A binder at this site on a 4Fe-4S dicluster domain-containing protein from unclassified Oceanispirochaeta had to cover a chemically mixed surface, where cysteine-rich loops lay among aromatic rings and charges of both signs.

Target sequence: MREYLFVDKSKCTGCRQCEFVCSFAHIKAYNPGRTRIRVVRNDCLDFKTLVCNQCPDPVCIKVCPQNAISCVDGLVQVDEDLCNGCGECVESCNRIFMDELAGKAINCDLCGECVKECPETALKIKTAGVK

Starting 94-residue minibinder: KEEREFVKLMKRMLRKILNGDFDDELQEEIEKMFEKIIKKHKDKRKKRMLLSDFRFFRKMYRMMKKREVEISSEMIEMLMEQMIEMIEIFRKMQ

Computed backbone of the complex, before any changes:
Amino acid sequence: MREYLFVDKSKCTGCRQCEFVCSFAHIKAYNPGRTRIRVVRNDCLDFKTLVCNQCPDPVCIKVCPQNAISCVDGLVQVDEDLCNGCGECVESCNRIFMDELAGKAINCDLCGECVKECPETALKIKTAGVK
Amino acid sequence: KEEREFVKLMKRMLRKILNGDFDDELQEEIEKMFEKIIKKHKDKRKKRMLLSDFRFFRKMYRMMKKREVEISSEMIEMLMEQMIEMIEIFRKMQ
């Protein structure tokens, strides 16, 4: 049984409040280069809200040369002490990000703060299976 | 055109915020202009997008005024990006 953060594209407006909330939940400040959810936008109507899917077969674990990424009880985690910032995981997956200040990979840890604050109720923590 | 006046008011407010000035009278003008824009347009999705962006600006204004968040270059850039997004939405509503 795995949990993951679901993004409902029909409800999401791309307003970026999730980025703000994610930043404050983890570092107590706003820094868009340190968020674990990111709105990638080509124009006002063409955007994607990207966040780690907690994949059942995570490519990020397979490609990490430092073995810094592991899955514990369905949660994909990066060990900051082992991560050397090489970016192989980011090259292989667009839902894991580089913390631009720390130089380490970061991904959603299912803290749920963005779910609470989304004005469109577009974010939901689901379990693997029928929605 | 209400949309152009709204953008002028928003730019003026961002300059004031950068200088630490929280002009509630200007904020009220901005609120009234936004209401006029929302009432005249019928596109529900674009209105939801505008409402989400503006509600976030309102939240940030309040939080910065109460010193719950710092006024940083990142915050100002984010607010400017939101304004640019609203301008693009206005163009697509024409």

The structures and binding outcomes here were all computed, and none was measured in the lab. Each step altered the template, meaning the best design up to that point, which met the target mainly through its helices 3 and 4.

## Step 1: S52D/E85L/I89F

Binder Ser52, in helix 3, hydrogen-bonded to target Thr13 and Glu120. In helix 4, Glu85 formed salt bridges with target Arg16 and Arg41, and Ile89 touched target Cys44. In the predictions, S52D/E85L/I89F appeared to boost binding, and it became the template.

Asp52 kept the Thr13 bond and lay against target Pro119, despite the like charge of Glu120 nearby. Leu85 covered target Arg41 and Cys44, while Phe89 reached target Leu45. Added nonpolar contact may have helped, but no single change could be credited.

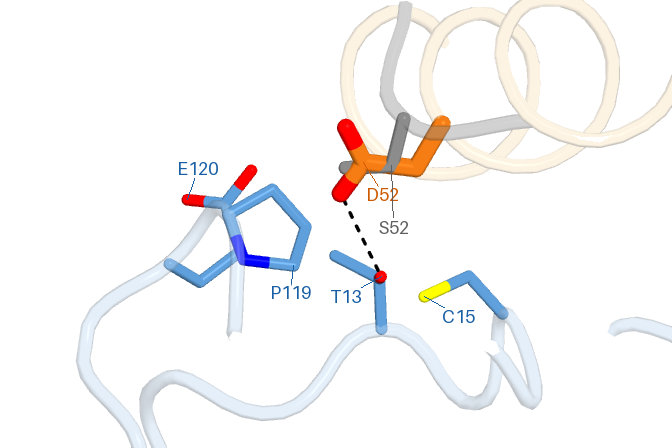
S52D beside target Thr13, Cys15, Pro119 and Glu120, with the old side chain gray, the new one orange and target residues blue. In every panel, a dashed line is a polar contact in that particular model; the discussion ignores those that don't recur across predictions.

## Step 2: M75L/L85A

In binder helix 4, Met75 rested on target Tyr30, and Leu85 on target Arg41 and Cys44. Once M75L/L85A was introduced, the binder was predicted to bind more loosely, so the template stayed.

Leu75 still met Tyr30, but Ala85 only grazed Cys44, and binder Glu88 and Lys92 stopped packing against that cysteine. A methyl group was probably too small for this patch.

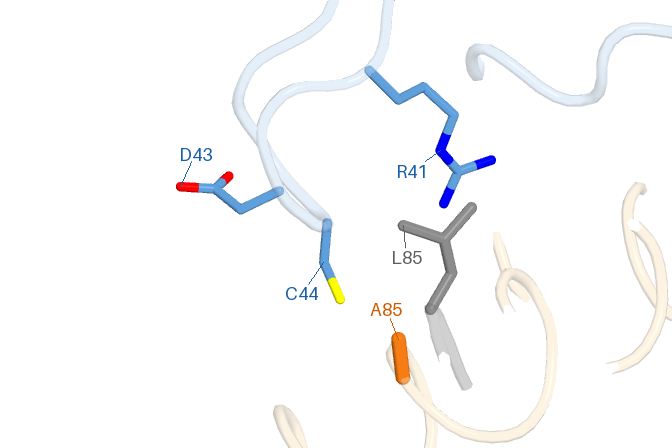
L85A beside target Arg41, Asp43 and Cys44.

## Step 3: V69I/L85F

Val69, in a binder loop, touched target Phe24, while Leu85 covered target Arg41 and Cys44. With V69I/L85F engineered in, the target was expected to find the binder an essentially unchanged partner, and the template was kept.

Ile69 added contact with target Phe20, and Phe85 with target Asp43. Both sites seemed to accept extra bulk without rewarding it.

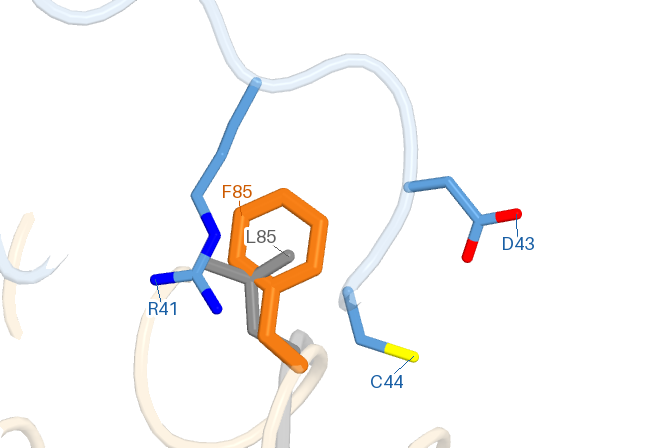
L85F beside target Arg41, Asp43 and Cys44.

## Step 4: L9M/D52H/E74H/L85E

Binder Leu9, in helix 1, had no lasting target contact. Asp52 bonded to target Thr13, Glu74 in helix 4 touched target Asn31 and Pro32, and Leu85 covered target Arg41 and Cys44. The computed verdict on L9M/D52H/E74H/L85E was strongly affinity-reducing, and it was dropped.

The binder shifted on the target. His52 bonded to target Glu120 instead of Thr13, His74 kept only Pro32, and Glu85 paired with Arg41 but left Cys44. Fitting a ring at position 52 may have contributed to the shift.

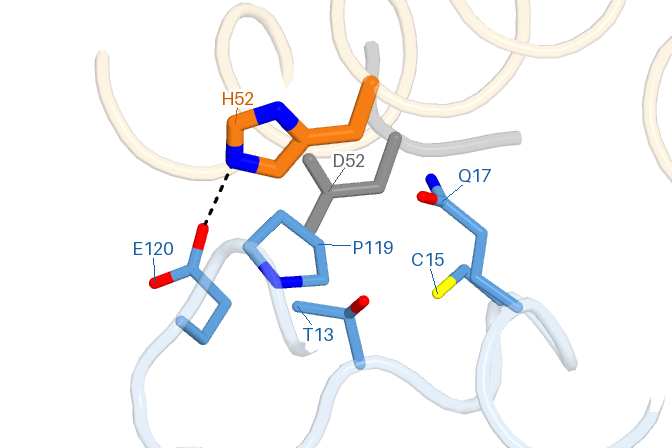
D52H among target Thr13, Cys15, Gln17, Pro119 and Glu120.

## Step 5: M49F/F56M/E74Q/E88Q

In binder helix 3, Met49 nestled among target Thr13, Leu45 and Phe47, and Phe56 lay on target Arg16, Gln17 and Phe20. Glu74 touched target Asn31 and Pro32, and Glu88 hydrogen-bonded to the backbone of target Cys44. The M49F/F56M/E74Q/E88Q form was predicted to grip far less tightly, leaving the template in place.

The binder could not be placed reliably, so its new contacts were unknown. One possibility was that a rigid ring fitted poorly where flexible Met49 had been.

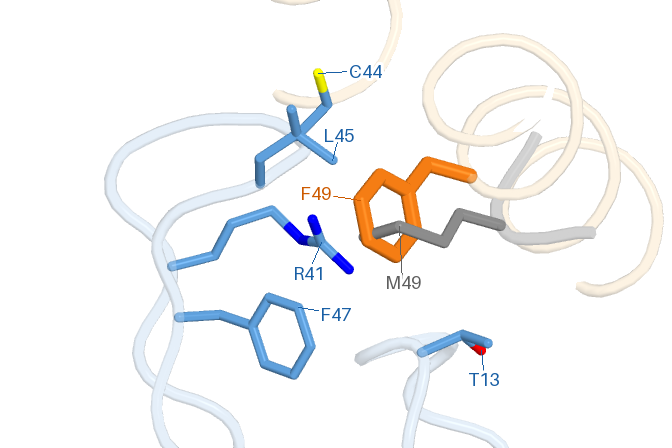
M49F with target Thr13, Leu45 and Phe47.

## Step 6: K44E/R55E/F56L/R58M

Of these binder helix 3 residues, only Phe56 consistently touched the target, at Arg16, Gln17 and Phe20. As modelled, K44E/R55E/F56L/R58M appeared to strengthen binding, and all four changes were carried forward.

Leu56 kept the same partners, Glu55 brushed target Gln17 and Pro119, and binder Met78 gained contact with Arg16. Glu44 and Met58 stayed off the target. An easier fit for leucine, or the binder's reduced positive charge, could have accounted for the gain.

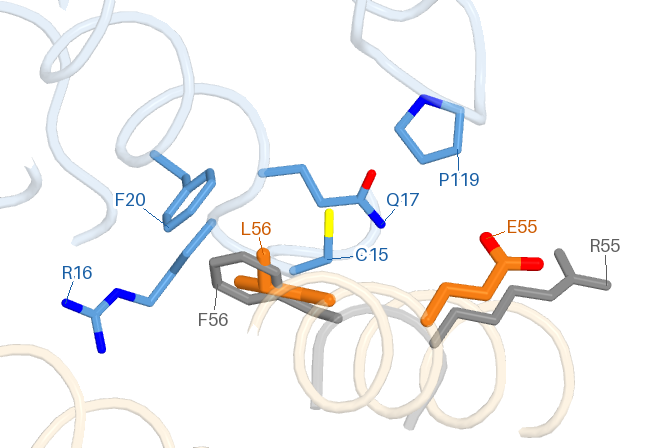
F56L and R55E near target Arg16, Gln17, Phe20 and Pro119.

## Step 7: M49N/Q82H/E88K/F89I

Binder Met49 sat against target Thr13, Leu45 and Phe47, and Gln82 grazed target Cys15 and Arg16. Glu88 and Phe89 both met target Cys44, with Phe89 also on Leu45. Once M49N/Q82H/E88K/F89I was made, predicted binding was much looser, and the template stood.

No dependable arrangement of the complex emerged. A short polar asparagine would plausibly suit the greasy surroundings of position 49 badly, though the charge reversal at 88 or the other changes could also have mattered.

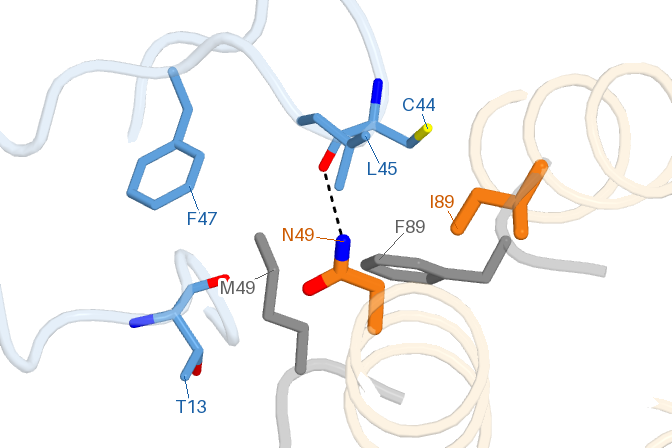
M49N and F89I with target Thr13, Cys44, Leu45 and Phe47.

## Step 8: D52K/E74K/L85Y

Binder Asp52 bonded to target Thr13 close to target Glu120, Glu74 touched target Tyr30 and Pro32, and Leu85 covered target Arg41 and Cys44. With D52K/E74K/L85Y built in, the target was expected to find the binder a far looser partner. The changes were discarded.

Lys52 formed a salt bridge with Glu120 but lost Thr13, while Lys74 paired with target Glu100 but left Tyr30. Tyr85 added target Asp43. Charge pairs must repay the cost of shedding water, and these may not have made up for the contacts lost.

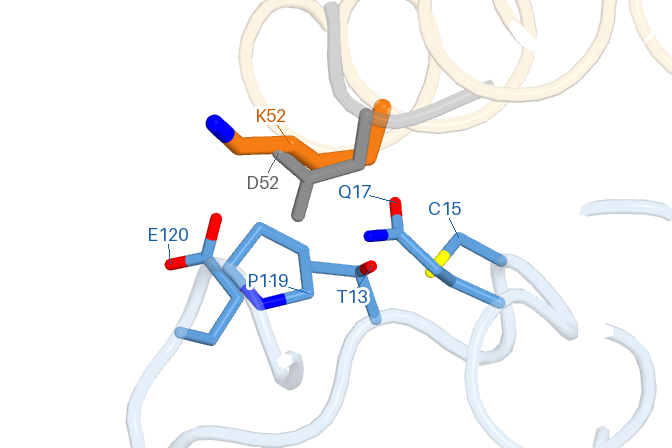
D52K among target Thr13, Cys15, Gln17, Pro119 and Glu120.

## Step 9: D53I

Asp53, in binder helix 3, made only glancing contact with target Cys15. The prediction classed D53I as affinity-enhancing, and it entered the template.

Ile53 touched Cys15 just as lightly, but binder Gln82 gained a hydrogen bond to that cysteine's backbone. Removing a carboxylate from the edge of the interface may have eased its burial and helped Gln82 settle.

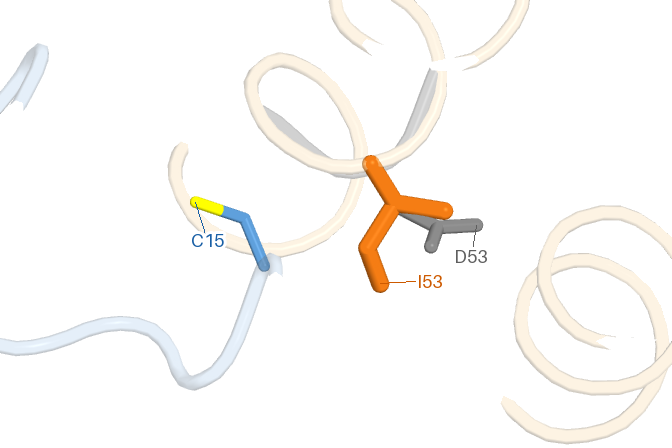
D53I beside target Cys15.

## Step 10: D52A/M63F/E88M

Binder Asp52 bonded to target Thr13 and lay against target Cys15, Pro119 and Glu120. Met63, in helix 3, touched target Phe20, and Glu88 bonded to the backbone of target Cys44. The D52A/M63F/E88M form was computed to grip less tightly and was not kept.

Ala52 lost Thr13, Pro119 and Glu120, Phe63 stayed on Phe20, and Met88 touched Cys44 without bonding to it. The missing hydrogen bonds and thinner packing at 52 were likely costs.

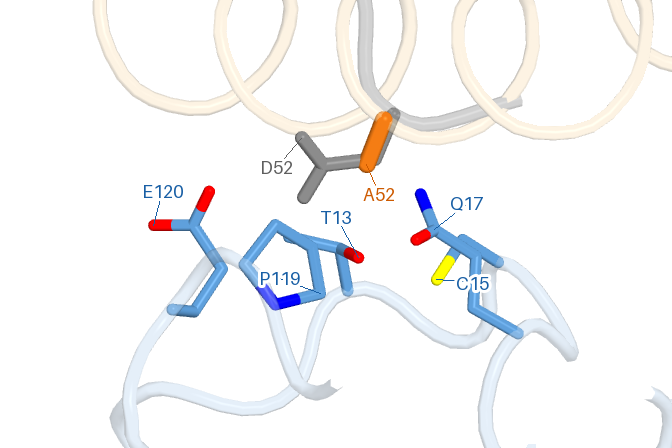
D52A among target Thr13, Cys15, Gln17, Pro119 and Glu120.

## Step 11: E55T/L56A

Binder Glu55 skimmed target Gln17, and Leu56 lay on target Arg16, Gln17 and Phe20. By the calculations, E55T/L56A appeared roughly neutral, so the template remained.

Thr55 still skimmed Gln17, and Ala56 kept Gln17 and Phe20, while binder Met60 and Met63 picked up target Tyr30. Position 56 seemed to need little bulk, perhaps because its neighbours repacked.

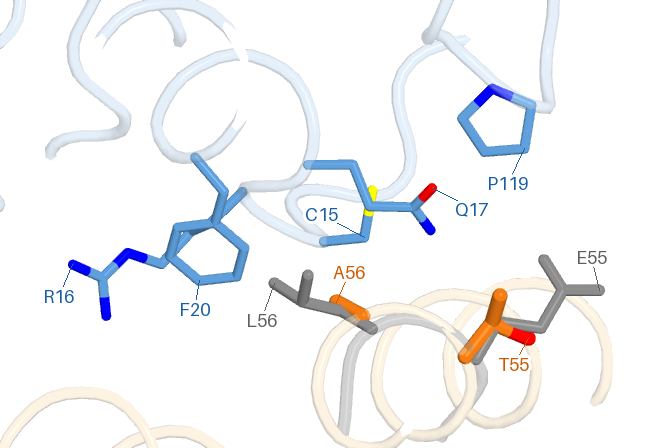
L56A and E55T near target Arg16, Gln17, Phe20 and Pro119.

## Step 12: M49I/K59L/L85E/F89I

Binder Met49 touched target Thr13, Leu45 and Phe47, and Lys59, also in helix 3, formed a salt bridge with target Glu117. Leu85 and Phe89 together covered target Arg41, Cys44 and Leu45. Once it carried M49I/K59L/L85E/F89I, the binder was predicted to bind more loosely, and the template was retained.

Ile49 kept only Thr13, Glu85 only Arg41 and Ile89 only Cys44, while Leu59 gave up the salt bridge. The loss may have been spread over several of these sites.

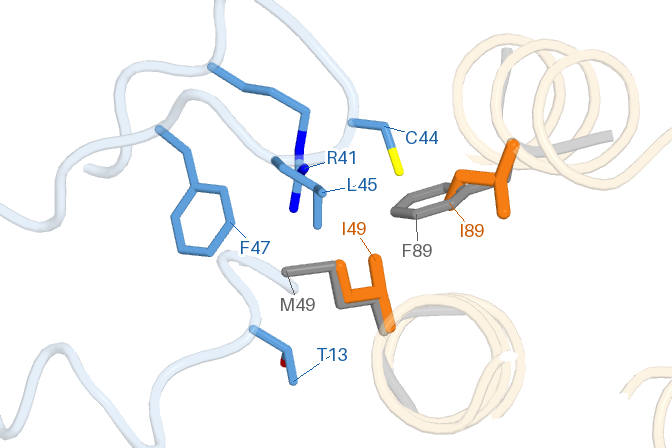
M49I and F89I with target Thr13, Cys44, Leu45 and Phe47.

## Step 13: D52Q/M75I

Binder Asp52 bonded to target Thr13, and Met75 spanned target Phe20 and Tyr30. With D52Q/M75I engineered in, the target was expected to find the binder a looser partner, so neither change was kept.

Gln52 hydrogen-bonded to target Glu120 instead of Thr13, and Ile75 lost Phe20. Like histidine, lysine and alanine, glutamine relieved the charge repulsion but forfeited the Thr13 bond, suggesting that the bond mattered more.

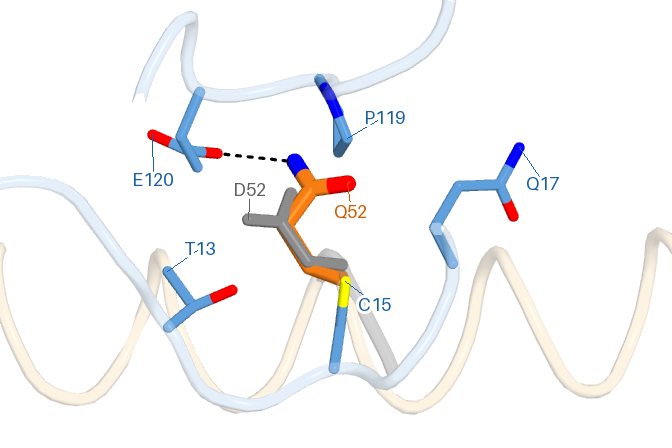
D52Q among target Thr13, Cys15, Gln17, Pro119 and Glu120.

## Step 14: M49I/F89Y

Binder Met49 reached target Thr13, Leu45 and Phe47, and Phe89 lay on target Cys44 and Leu45. The computed verdict on M49I/F89Y was affinity-reducing, and the template stayed.

Ile49 again held only Thr13, Tyr89 kept only Cys44, and binder Glu88 came away from Cys44. Branched isoleucine probably lacked methionine's reach, although the tyrosine could have shared the blame.

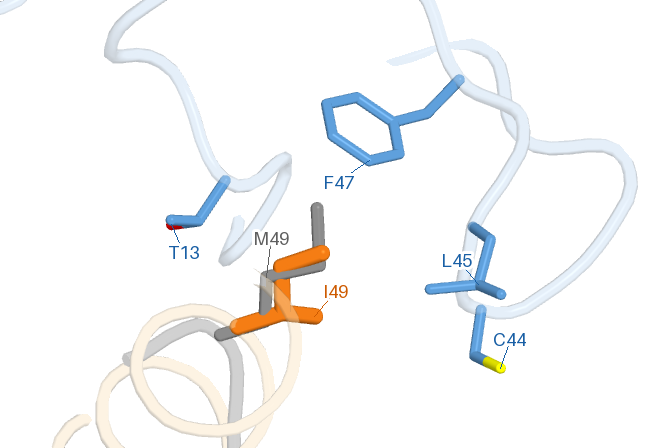
M49I with target Thr13, Cys44, Leu45 and Phe47.

## Step 15: V69I

The binder's loop residue Val69 touched target Phe24. The V69I form was predicted to grip about as tightly, and valine was retained.

Ile69 added target Phe20, as in step 3. The extra contact from one more carbon apparently counted for little.

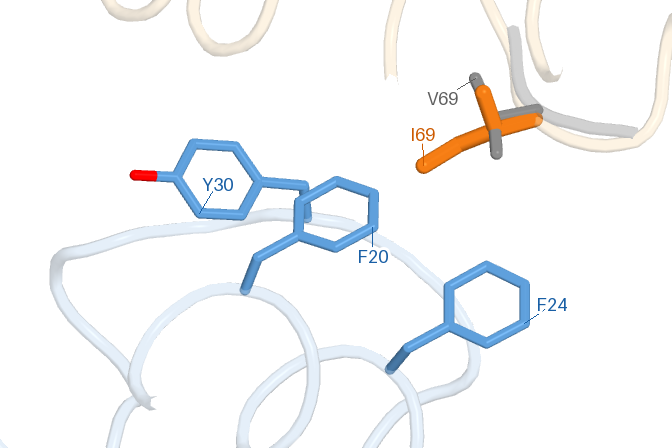
V69I beside target Phe20, Phe24 and Tyr30.

## Step 16: E74F/F89V

Binder Glu74 rested on target Tyr30 and Pro32, and Phe89 on target Cys44 and Leu45. In the predictions, E74F/F89V appeared to boost binding, and it became the template.

Phe74 spread across target Tyr30, Asn31 and Pro32, and binder Glu55 gained a hydrogen bond to target Gln17. Val89 kept only Cys44, and binder Met49 lost target Phe47. Aromatic rings pack well against tyrosine and proline, making Phe74 a plausible source of the gain, though it was never tested alone.

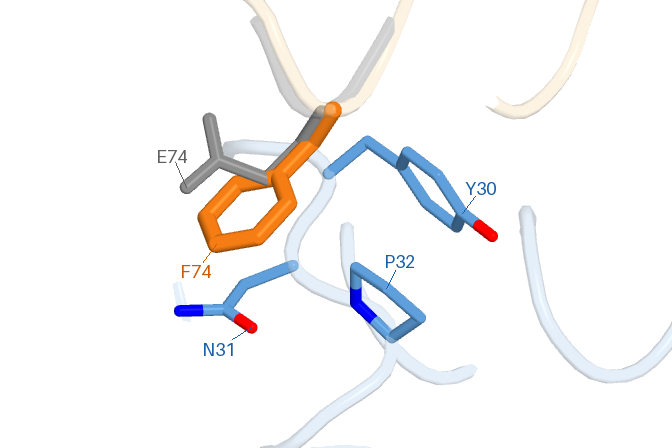
E74F beside target Tyr30, Asn31 and Pro32.

## The resulting design

The best design came from step 16 and was predicted to bind far better than the start. It carried K44E/S52D/D53I/R55E/F56L/R58M/E74F/E85L/I89V.

Final sequence: KEEREFVKLMKRMLRKILNGDFDDELQEEIEKMFEKIIKKHKDERKKRMLLDIFELFMKMYRMMKKREVEISSFMIEMLMEQMILMIEVFRKMQ

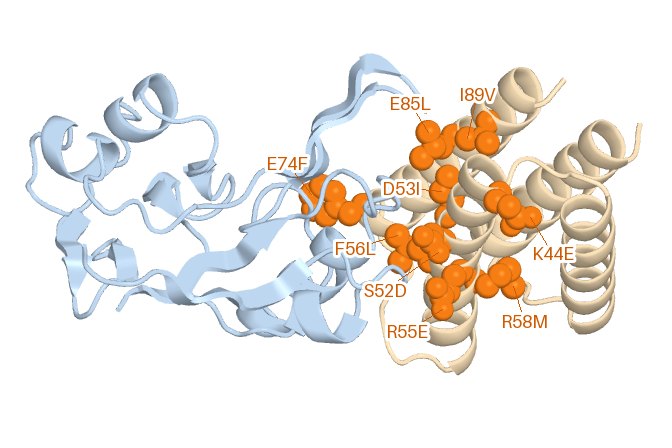
The final complex, with the target pale blue, the binder pale orange and side chains that differ from the start as orange spheres.

## What the target wanted

Most changes came in groups, so these preferences were largely inferred. On binder helix 3, the predictions favored a long, flexible methionine at 49 against target Thr13 and Leu45, and a short hydrogen-bonding side chain such as aspartate at 52 for Thr13. Isoleucine over aspartate at 53, beside target Cys15, was the only gain traced to a single change. Leucine or alanine served at 56, and Lys59 supplied a salt bridge to target Glu117.

Binder Met60, Met63, Val69, Met75 and Met78 together covered target Phe20, Phe24 and Tyr30. On helix 4, the predictions favored phenylalanine at 74 over target Tyr30 and Pro32, and leucine or phenylalanine at 85 against target Arg41 and Cys44. Valine sufficed at 89, at least alongside Phe74.

The predictions argued against designs that replaced binder Met49, put alanine, glutamate or tyrosine at 85, or gave up position 52's bond to target Thr13, even in exchange for a salt bridge with target Glu120.